Our target was a ribosome recycling factor domain-containing protein from Bacteroidota. The site was a mostly helical surface, with a short loop in the middle, where acidic side chains lay among hydrophobic ones.

The target had this sequence: MELNKAIVNANLGFSPMDNGEMLIINIPPLTEERRIELVKRSKAEAENCRVSIRIARKDANDEVKSFGKDGLPEDSVKDAEDAVQKLTDKYIAKADSILKDKENDIMKV

The binder was a nanobody, which started as: QVQLQESGGGLVQAGGSLRLSCAASGSIAGALSSTWYRQAPGKQREWVATMFRNGKIYYASSVEGRFTLSRDNAKNTVYLQMNSLKPEDTAVYYCNLGLRGTRYWGQGTQVTVSS

Folding the sequences together gives this model.
């Protein structure tokens, strides 16, 4: 996520001017239509992130359950599943927070 | 792809100690689980100990109190300290790492405990 943000910023038409002391960034003015488009992209990225977190949760829970078959006690399996849930809830909340902050920044006038 | 290499096995007298190492070819910091299994001749593979990403460690009852699992993320290495070894601990010990939905296995290291 952070690396993709940096790449997008670099691709926003940043074009160094050859005047020696100052880089002049020629960015088109943000229209309302362009702001709406950026919000839609941000929402799509956040949803992809949440999907990835859910896949990781399923994989982690499947792995934890497999140890139950190997001999890990039932209480210990439950404890591990609870820890996976808490971790994934934390990352989902973080993704939602980053999206909210990004939307606020884009829509500021 | 992560490759795992176990080392530290060998022959030891009952009551003795060994420390097994499992070196990974890449970062283990993101691993969901780090596990040791063992398999004695003619027996099914037996779960020994697992450390999950949150640092919580579980041991099989046959080894609890005698074995200690640890890891060093900077060295990408998982350890199994085995104390008070018994002849029934004789087995090939395998390292296993759960990373991004895939379980990776080492080649195994032989531990033999003589009476």
């Amino acid at each position: 996520m952070e690396l993709n943000k940096a790449i997008v910023n670099a691709n926003l038409g940043f074009s160094p001017m050859d005047n020696g002391e100052m880089l002049i960034i020629n960015i088109p003015p943000l229209t309302e239509e362009r702001r709406i488009e950026l919000v839609k992209r941000s929402k799509a990225e956040a949803e992809n992130c949440r999907v990835s977190i859910r896949i990781a949760r399923k994989d982690a829970n499947d792995e934890v359950k497999s140890f139950g078959k190997d001999g890990l006690p039932e209480d210990s399996v439950k404890d591990a599943e609870d820890a996976v849930q808490k971790l994934t809830d934390k990352y989902i909340a973080k993704a939602d927070s980053i999206l909210k902050d990004k939307e606020n920044d884009i829509m500021k006038v | 792809q992560v490759q795992l290499q176990e080392s530290g096995g060998g022959l030891v007298q009952a009551g003795g100690s060994l420390r097994l190492s499992c070196a990974a070819s890449g970062s283990i910091a993101g691993a969901l689980s780090s596990t040791w299994y063992r398999q004695a001749p003619g027996k099914q593979r037996e779960w020994v100990a697992t450390m999950f990403r949150n640092g919580k460690i579980y041991y099989a009852s046959s080894v609890e109190g005698r074995f200690t699992l640890s890891r060093d993320n900077a060295k990408n290495t998982v350890y199994l300290q085995m104390n008070s070894l018994k002849p029934e601990d004789t087995a090939v010990y395998y390292c296993n790492l759960g990373l991004r939905g895939t379980r990776y296995w080492g080649q195994g290291t032989q531990v033999t405990v003589s009476s």

Every structure I describe was computed, and every shift in binding was a prediction, not a measurement. Numbering runs sequentially along each chain, with no antibody scheme. Each replacement was made in the best nanobody so far, which I call the incumbent.

The first design changed Arg53 to Ile in CDR2, where the arginine had no steady contact with the target. Once isoleucine was in the sequence, predicted affinity was higher, and this became the incumbent. Ile53 only grazed the target's Leu87, but a hydrophobic side chain probably suited that neighbour better than a charged one.

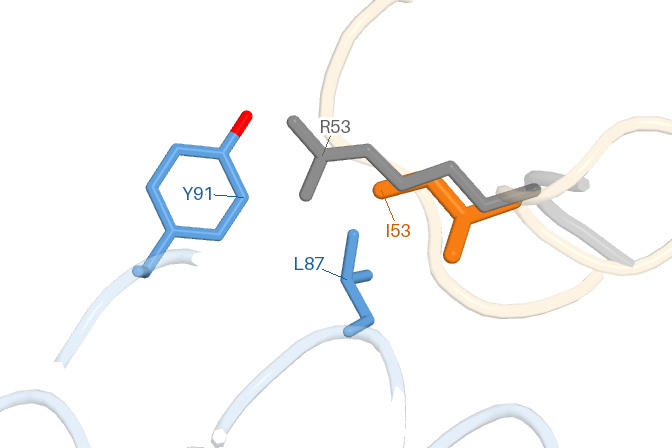
Arg53 to Ile near the target's Leu87 and Tyr91, with the old side chain gray, the new one orange and target residues blue. In every panel, a dashed line is a polar contact in that particular model; the text counts only contacts that most of the models share.

Next came Thr35 to Asn in CDR1, where the threonine rested against the target's Phe67. In summary, this was a predicted setback. Asn35 still met Phe67, but the nanobody's Thr50 no longer did. The more polar amide may have disturbed the fit around that ring.

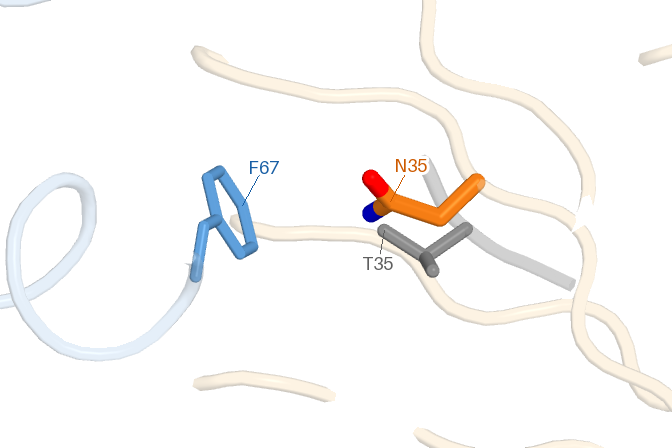
Thr35 to Asn beside the target's Phe67.

Also in CDR1, Leu32 to Pro replaced a side chain lying against the target's Ala60 and Glu63. Note that this was expected to weaken the complex greatly. No reliable pose emerged, so contacts could not explain it, though proline restricts the backbone and may have distorted the loop.

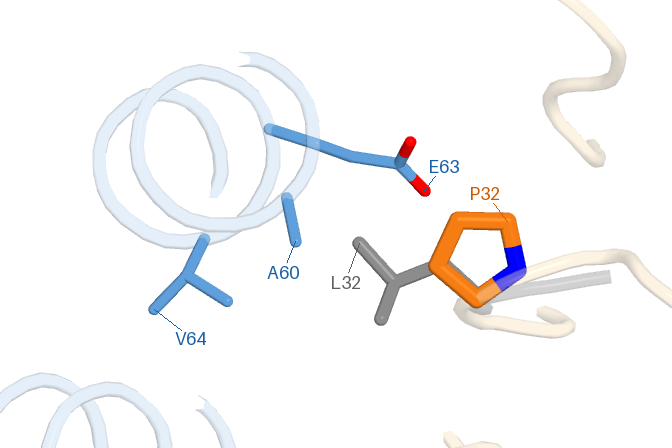
Leu32 to Pro, laid onto the earlier design's pose, with the target's Ala60, Glu63 and Val64.

The following design combined Thr35 to Pro with Tyr58 to Lys. The threonine had touched the target's Phe67, and the tyrosine, in CDR2, its Leu72 and Ser76. On this pair, note that predicted binding went sharply down. The nanobody could not be placed with confidence. Backbone strain or the missing aromatic ring could have been responsible, and this design did not separate them.

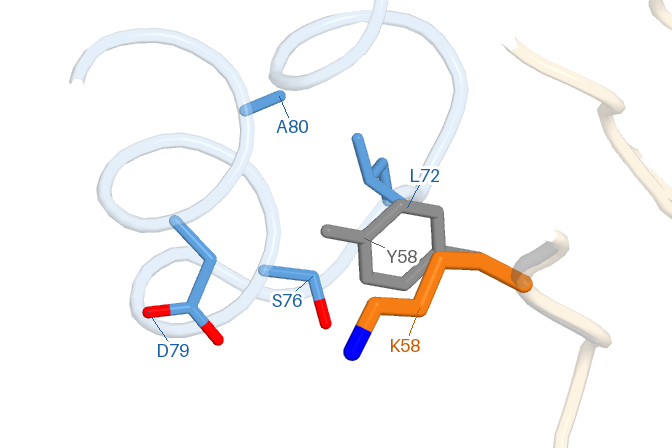
Tyr58 to Lys, laid onto the earlier design's pose, with the target's Leu72, Ser76, Asp79 and Ala80.

In CDR3, Arg103 to Glu changed a residue that leaned on the target's Glu63 and Phe67. Built from the incumbent, this variant was predicted to be much the weaker binder. It had no dependable pose, but the new negative charge would plausibly have been repelled by the acidic helix.

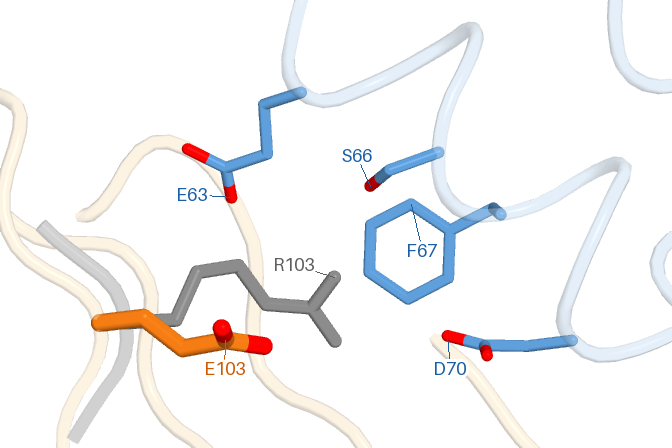
Arg103 to Glu, laid onto the earlier design's pose, with the target's Glu63, Ser66, Phe67 and Asp70.

Arg103 to Tyr put an uncharged ring in place of that same arginine beside the target's Glu63 and Phe67. The variant showed far poorer computed binding, again without a trustworthy pose. Repulsion could not account for this one, which suggested that the arginine's own charge or reach mattered.

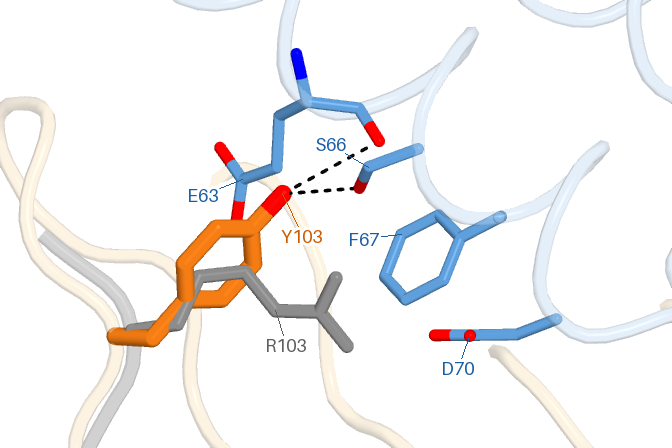
Arg103 to Tyr with the target's Glu63, Ser66, Phe67 and Asp70.

Then came Leu32 to Val in CDR1 with Asn54 to Ser in CDR2. The leucine had contacted the target's Ala60 and Glu63, and the asparagine its Ala83. Once both were replaced, predicted affinity was much higher, and the pair joined Ile53 in the incumbent.

Val32 and Ser54 kept their predecessors' partners. Elsewhere, the nanobody's Lys56 settled against the target's Ala83, and its Tyr58 gained hydrogen bonds to the target's Asp79 and the backbone of Ala80, although its Arg103 came away from Glu63. Smaller side chains may have let CDR2 seat better, but neither replacement could be credited alone.

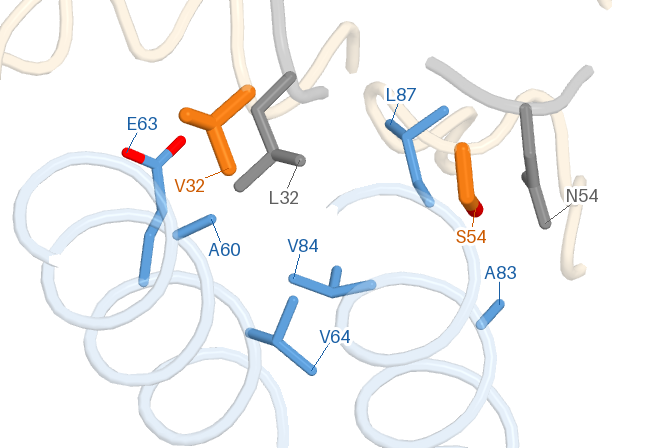
Leu32 to Val and Asn54 to Ser with the target's Ala60, Glu63, Val64, Ala83, Val84 and Leu87.

Another design paired Ile53 to Arg with Ser54 to Phe. The isoleucine had brushed the target's Leu87, while the serine sat on its Ala83. The prediction amounted to a setback. Arg53 again found no steady partner, whereas Phe54 spread across the target's Ala60, Val64, Ala80, Ala83 and Val84, and the nanobody's Phe52 lost Ala80. The new ring may have crowded its neighbour, or losing the isoleucine may have outweighed any gain.

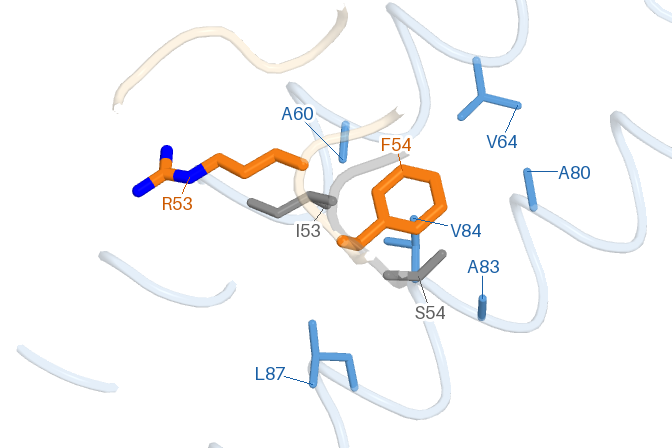
Ser54 to Phe and Ile53 to Arg with the target's Ala60, Val64, Ala80, Ala83, Val84 and Leu87.

Lys56 to Phe altered a CDR2 residue that lay along the target's Asp79 and Ala83, forming a salt bridge with the aspartate. This, we should note, was expected to weaken the complex severely. Phe56 made no lasting contact, the nanobody's Tyr58 lost its hydrogen bonds, and its Ser54 left Ala83. The salt bridge had probably helped hold this stretch against the helix.

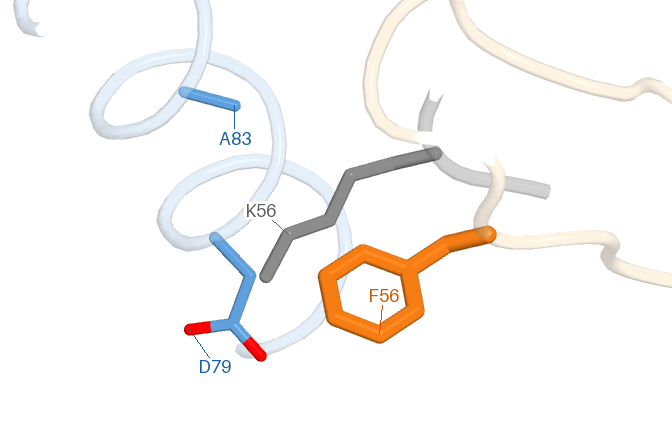
Lys56 to Phe beside the target's Asp79 and Ala83.

Thr50 to Ala shortened a CDR2 side chain that pressed on the target's Phe67. The point to note is that modelled binding fell steeply. Ala50 merely skimmed the target's Leu72, and the nanobody's framework residue Trp47 exchanged the target's Phe67 and Asp70 for Pro73. Threonine's branch seemed to fill space that supported the surrounding packing.

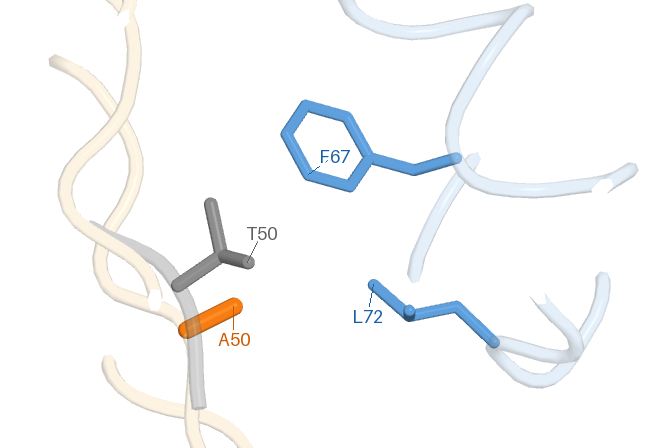
Thr50 to Ala with the target's Phe67 and Leu72.

Phe52 to Gly removed a CDR2 ring nestled among the target's Val64, Phe67, Leu72 and Ala80. The variant was made from the incumbent and was, by prediction, by far the weaker binder. No convincing pose was found, but glycine presumably left that hydrophobic patch unfilled.

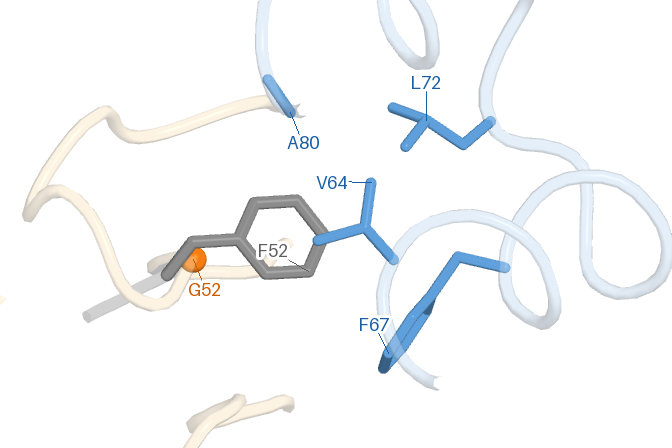
Phe52 to Gly, laid onto the earlier design's pose, with the target's Val64, Phe67, Leu72 and Ala80.

Phe52 to Val offered the same patch a small, branched hydrocarbon in place of the ring. This variant showed much poorer predicted binding, and its placement was uncertain too. Hydrophobic character alone was apparently not enough without phenylalanine's size or flat shape.

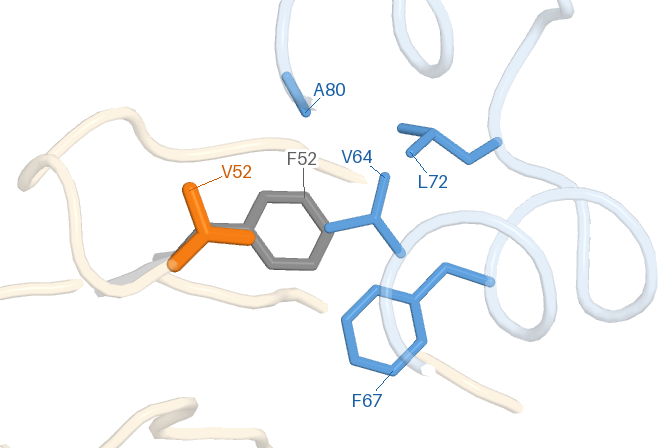
Phe52 to Val with the target's Val64, Phe67, Leu72 and Ala80.

Back in CDR3, Gly98 to Tyr added a side chain where glycine had scarcely reached the target's Glu63. With tyrosine in the sequence, computed affinity was higher, and this design became the incumbent. Tyr98 lay against the target's Asp59 and Glu63 and formed a hydrogen bond to Asp59. The nanobody's Ser33 now packed against Glu63, and its Arg103 traded contact with Phe67 for a salt bridge to that glutamate. Tyrosine likely helped by covering unused surface while offering a hydroxyl to a carboxylate.

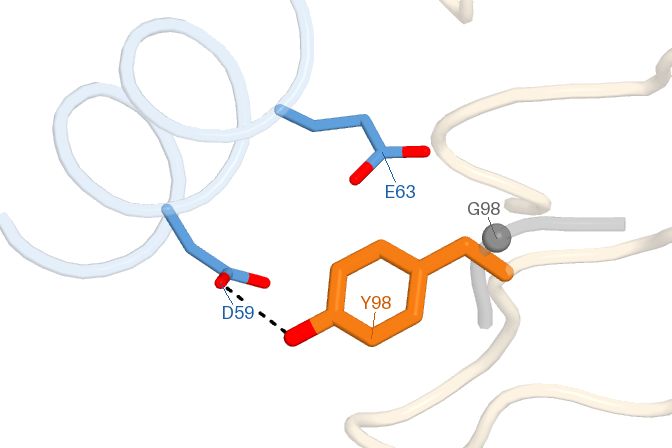
Gly98 to Tyr beside the target's Asp59 and Glu63.

Tyr58 to Trp then arrived together with Tyr98 to Lys. Tyr58 had rested on the target's Leu72, Ser76 and Ala80, with hydrogen bonds to Asp79 and the Ala80 backbone, while Tyr98 had engaged its Asp59 and Glu63. In short, the pair was a large predicted setback.

Trp58 kept the packing and reached the target's Phe67, but lacked the hydrogen bonds, and the nanobody's Ser33, Thr35 and Trp47 all lost Phe67. Lys98, despite its complementary charge, only brushed the target's Asp59, Asp62 and Glu63. Lost hydrogen bonding at either position might have contributed.

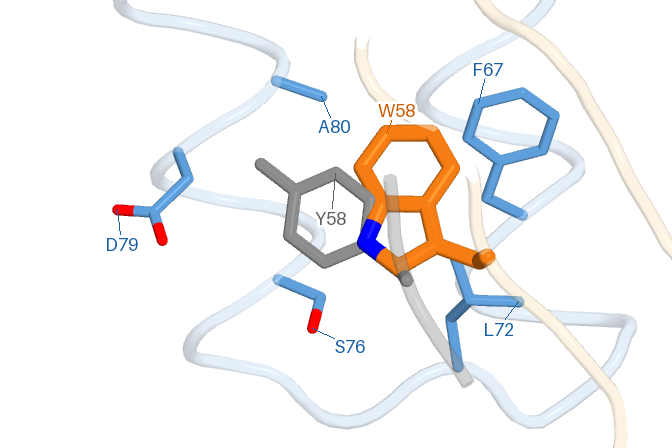
Tyr58 to Trp with the target's Phe67, Leu72, Ser76, Asp79 and Ala80.

Arg103 to Phe replaced the arginine that now formed a salt bridge with the target's Glu63. Note that the complex was expected to be much weaker. There was no reliable pose to inspect, but the result agreed with those for glutamate and tyrosine, suggesting that this position needed a long, positive side chain.

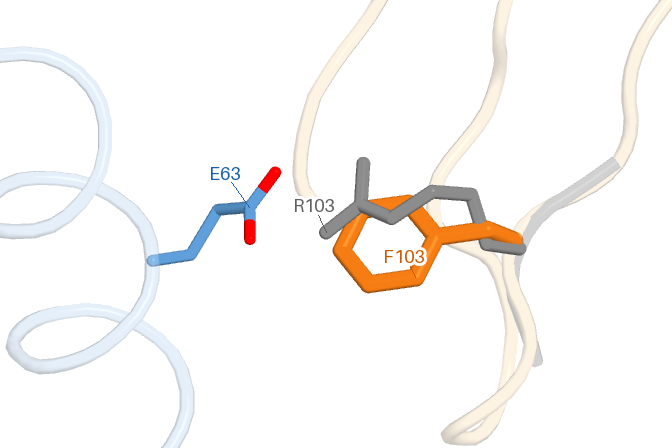
Arg103 to Phe, laid onto the earlier design's pose, with the target's Glu63.

Ser33 to Gly changed a CDR1 residue that touched the target's Glu63 and Phe67 and hydrogen bonded to the glutamate. Here, note, predicted binding went a long way down. Gly33 hardly met Glu63, the nanobody's Thr35 and Trp47 lost Phe67, and its Phe52 shifted off the target's Leu72. The missing hydroxyl and a looser backbone may both have unsettled the interface.

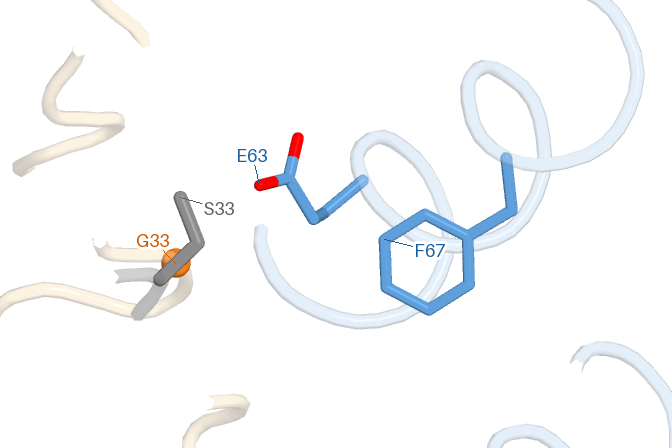
Ser33 to Gly beside the target's Glu63 and Phe67.

Val32 to Leu with Ser33 to Asn enlarged neighbouring CDR1 residues. The valine had met the target's Ala60 and Glu63, and the serine its Glu63 and Phe67. Derived from the incumbent, this variant was modelled as a far weaker binder. Asn33 kept the hydrogen bond to Glu63 and the contact with Phe67, but Leu32 now lay on the target's Asp59 and Ala60, and the nanobody's Tyr98 lost its hold on Asp59. Added bulk at either position may have displaced the tyrosine.

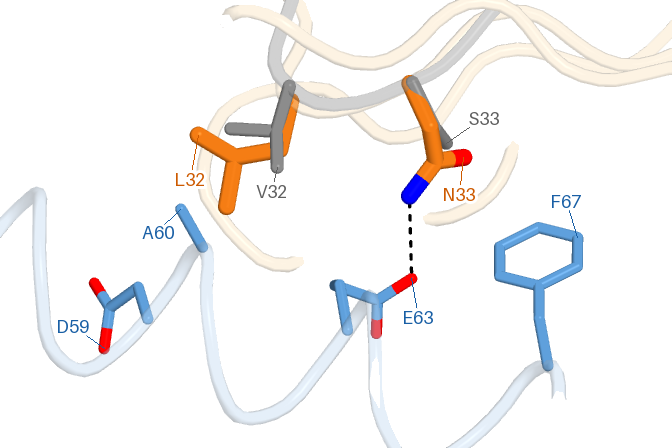
Val32 to Leu and Ser33 to Asn with the target's Asp59, Ala60, Glu63 and Phe67.

The best design overall therefore carried Leu32 to Val, Arg53 to Ile, Asn54 to Ser and Gly98 to Tyr. It was predicted to bind far better than the starting nanobody, with a confidently modelled interface.

Its sequence was: QVQLQESGGGLVQAGGSLRLSCAASGSIAGAVSSTWYRQAPGKQREWVATMFISGKIYYASSVEGRFTLSRDNAKNTVYLQMNSLKPEDTAVYYCNLYLRGTRYWGQGTQVTVSS

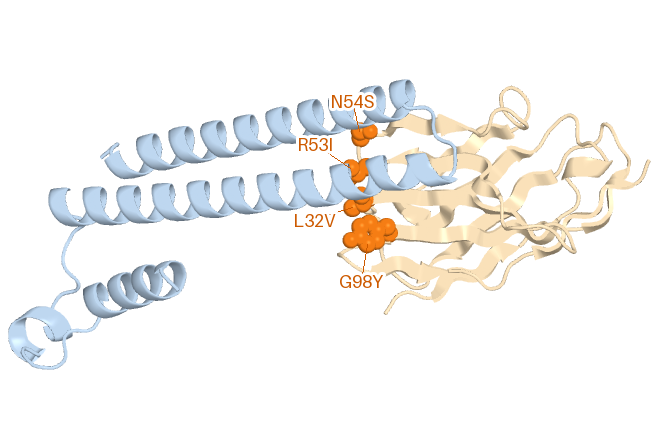
The whole final complex, with the target pale blue, the nanobody pale orange and side chains that differ from the start as orange spheres.

So what did this target want from a binder? At the hydrophobic centre, the predictions favored a large aromatic residue, the nanobody's Phe52, against the target's Val64, Phe67, Leu72 and Ala80, with compact threonines at binder positions 35 and 50 beside Phe67. The framework's Tyr37 and Trp47 also met the target, around Asp70, but were never varied.

Around that centre, they favored partners for the target's acids: the nanobody's Lys56 and Tyr58 for Asp79, its Ser33 and Arg103 for Glu63, and its Tyr98 for Asp59. They also preferred a hydrophobic isoleucine at binder position 53 and, tested as a pair, the smaller Val32 and Ser54.

The predictions argued against shrinking binder positions 33, 50 or 52, against giving up the positive side chains at 56 or 103, and against the CDR1 prolines and bulkier CDR1 residues that were tried. An aromatic ring was favored where it added packing and a hydrogen bond, and disfavored where it replaced a salt bridge.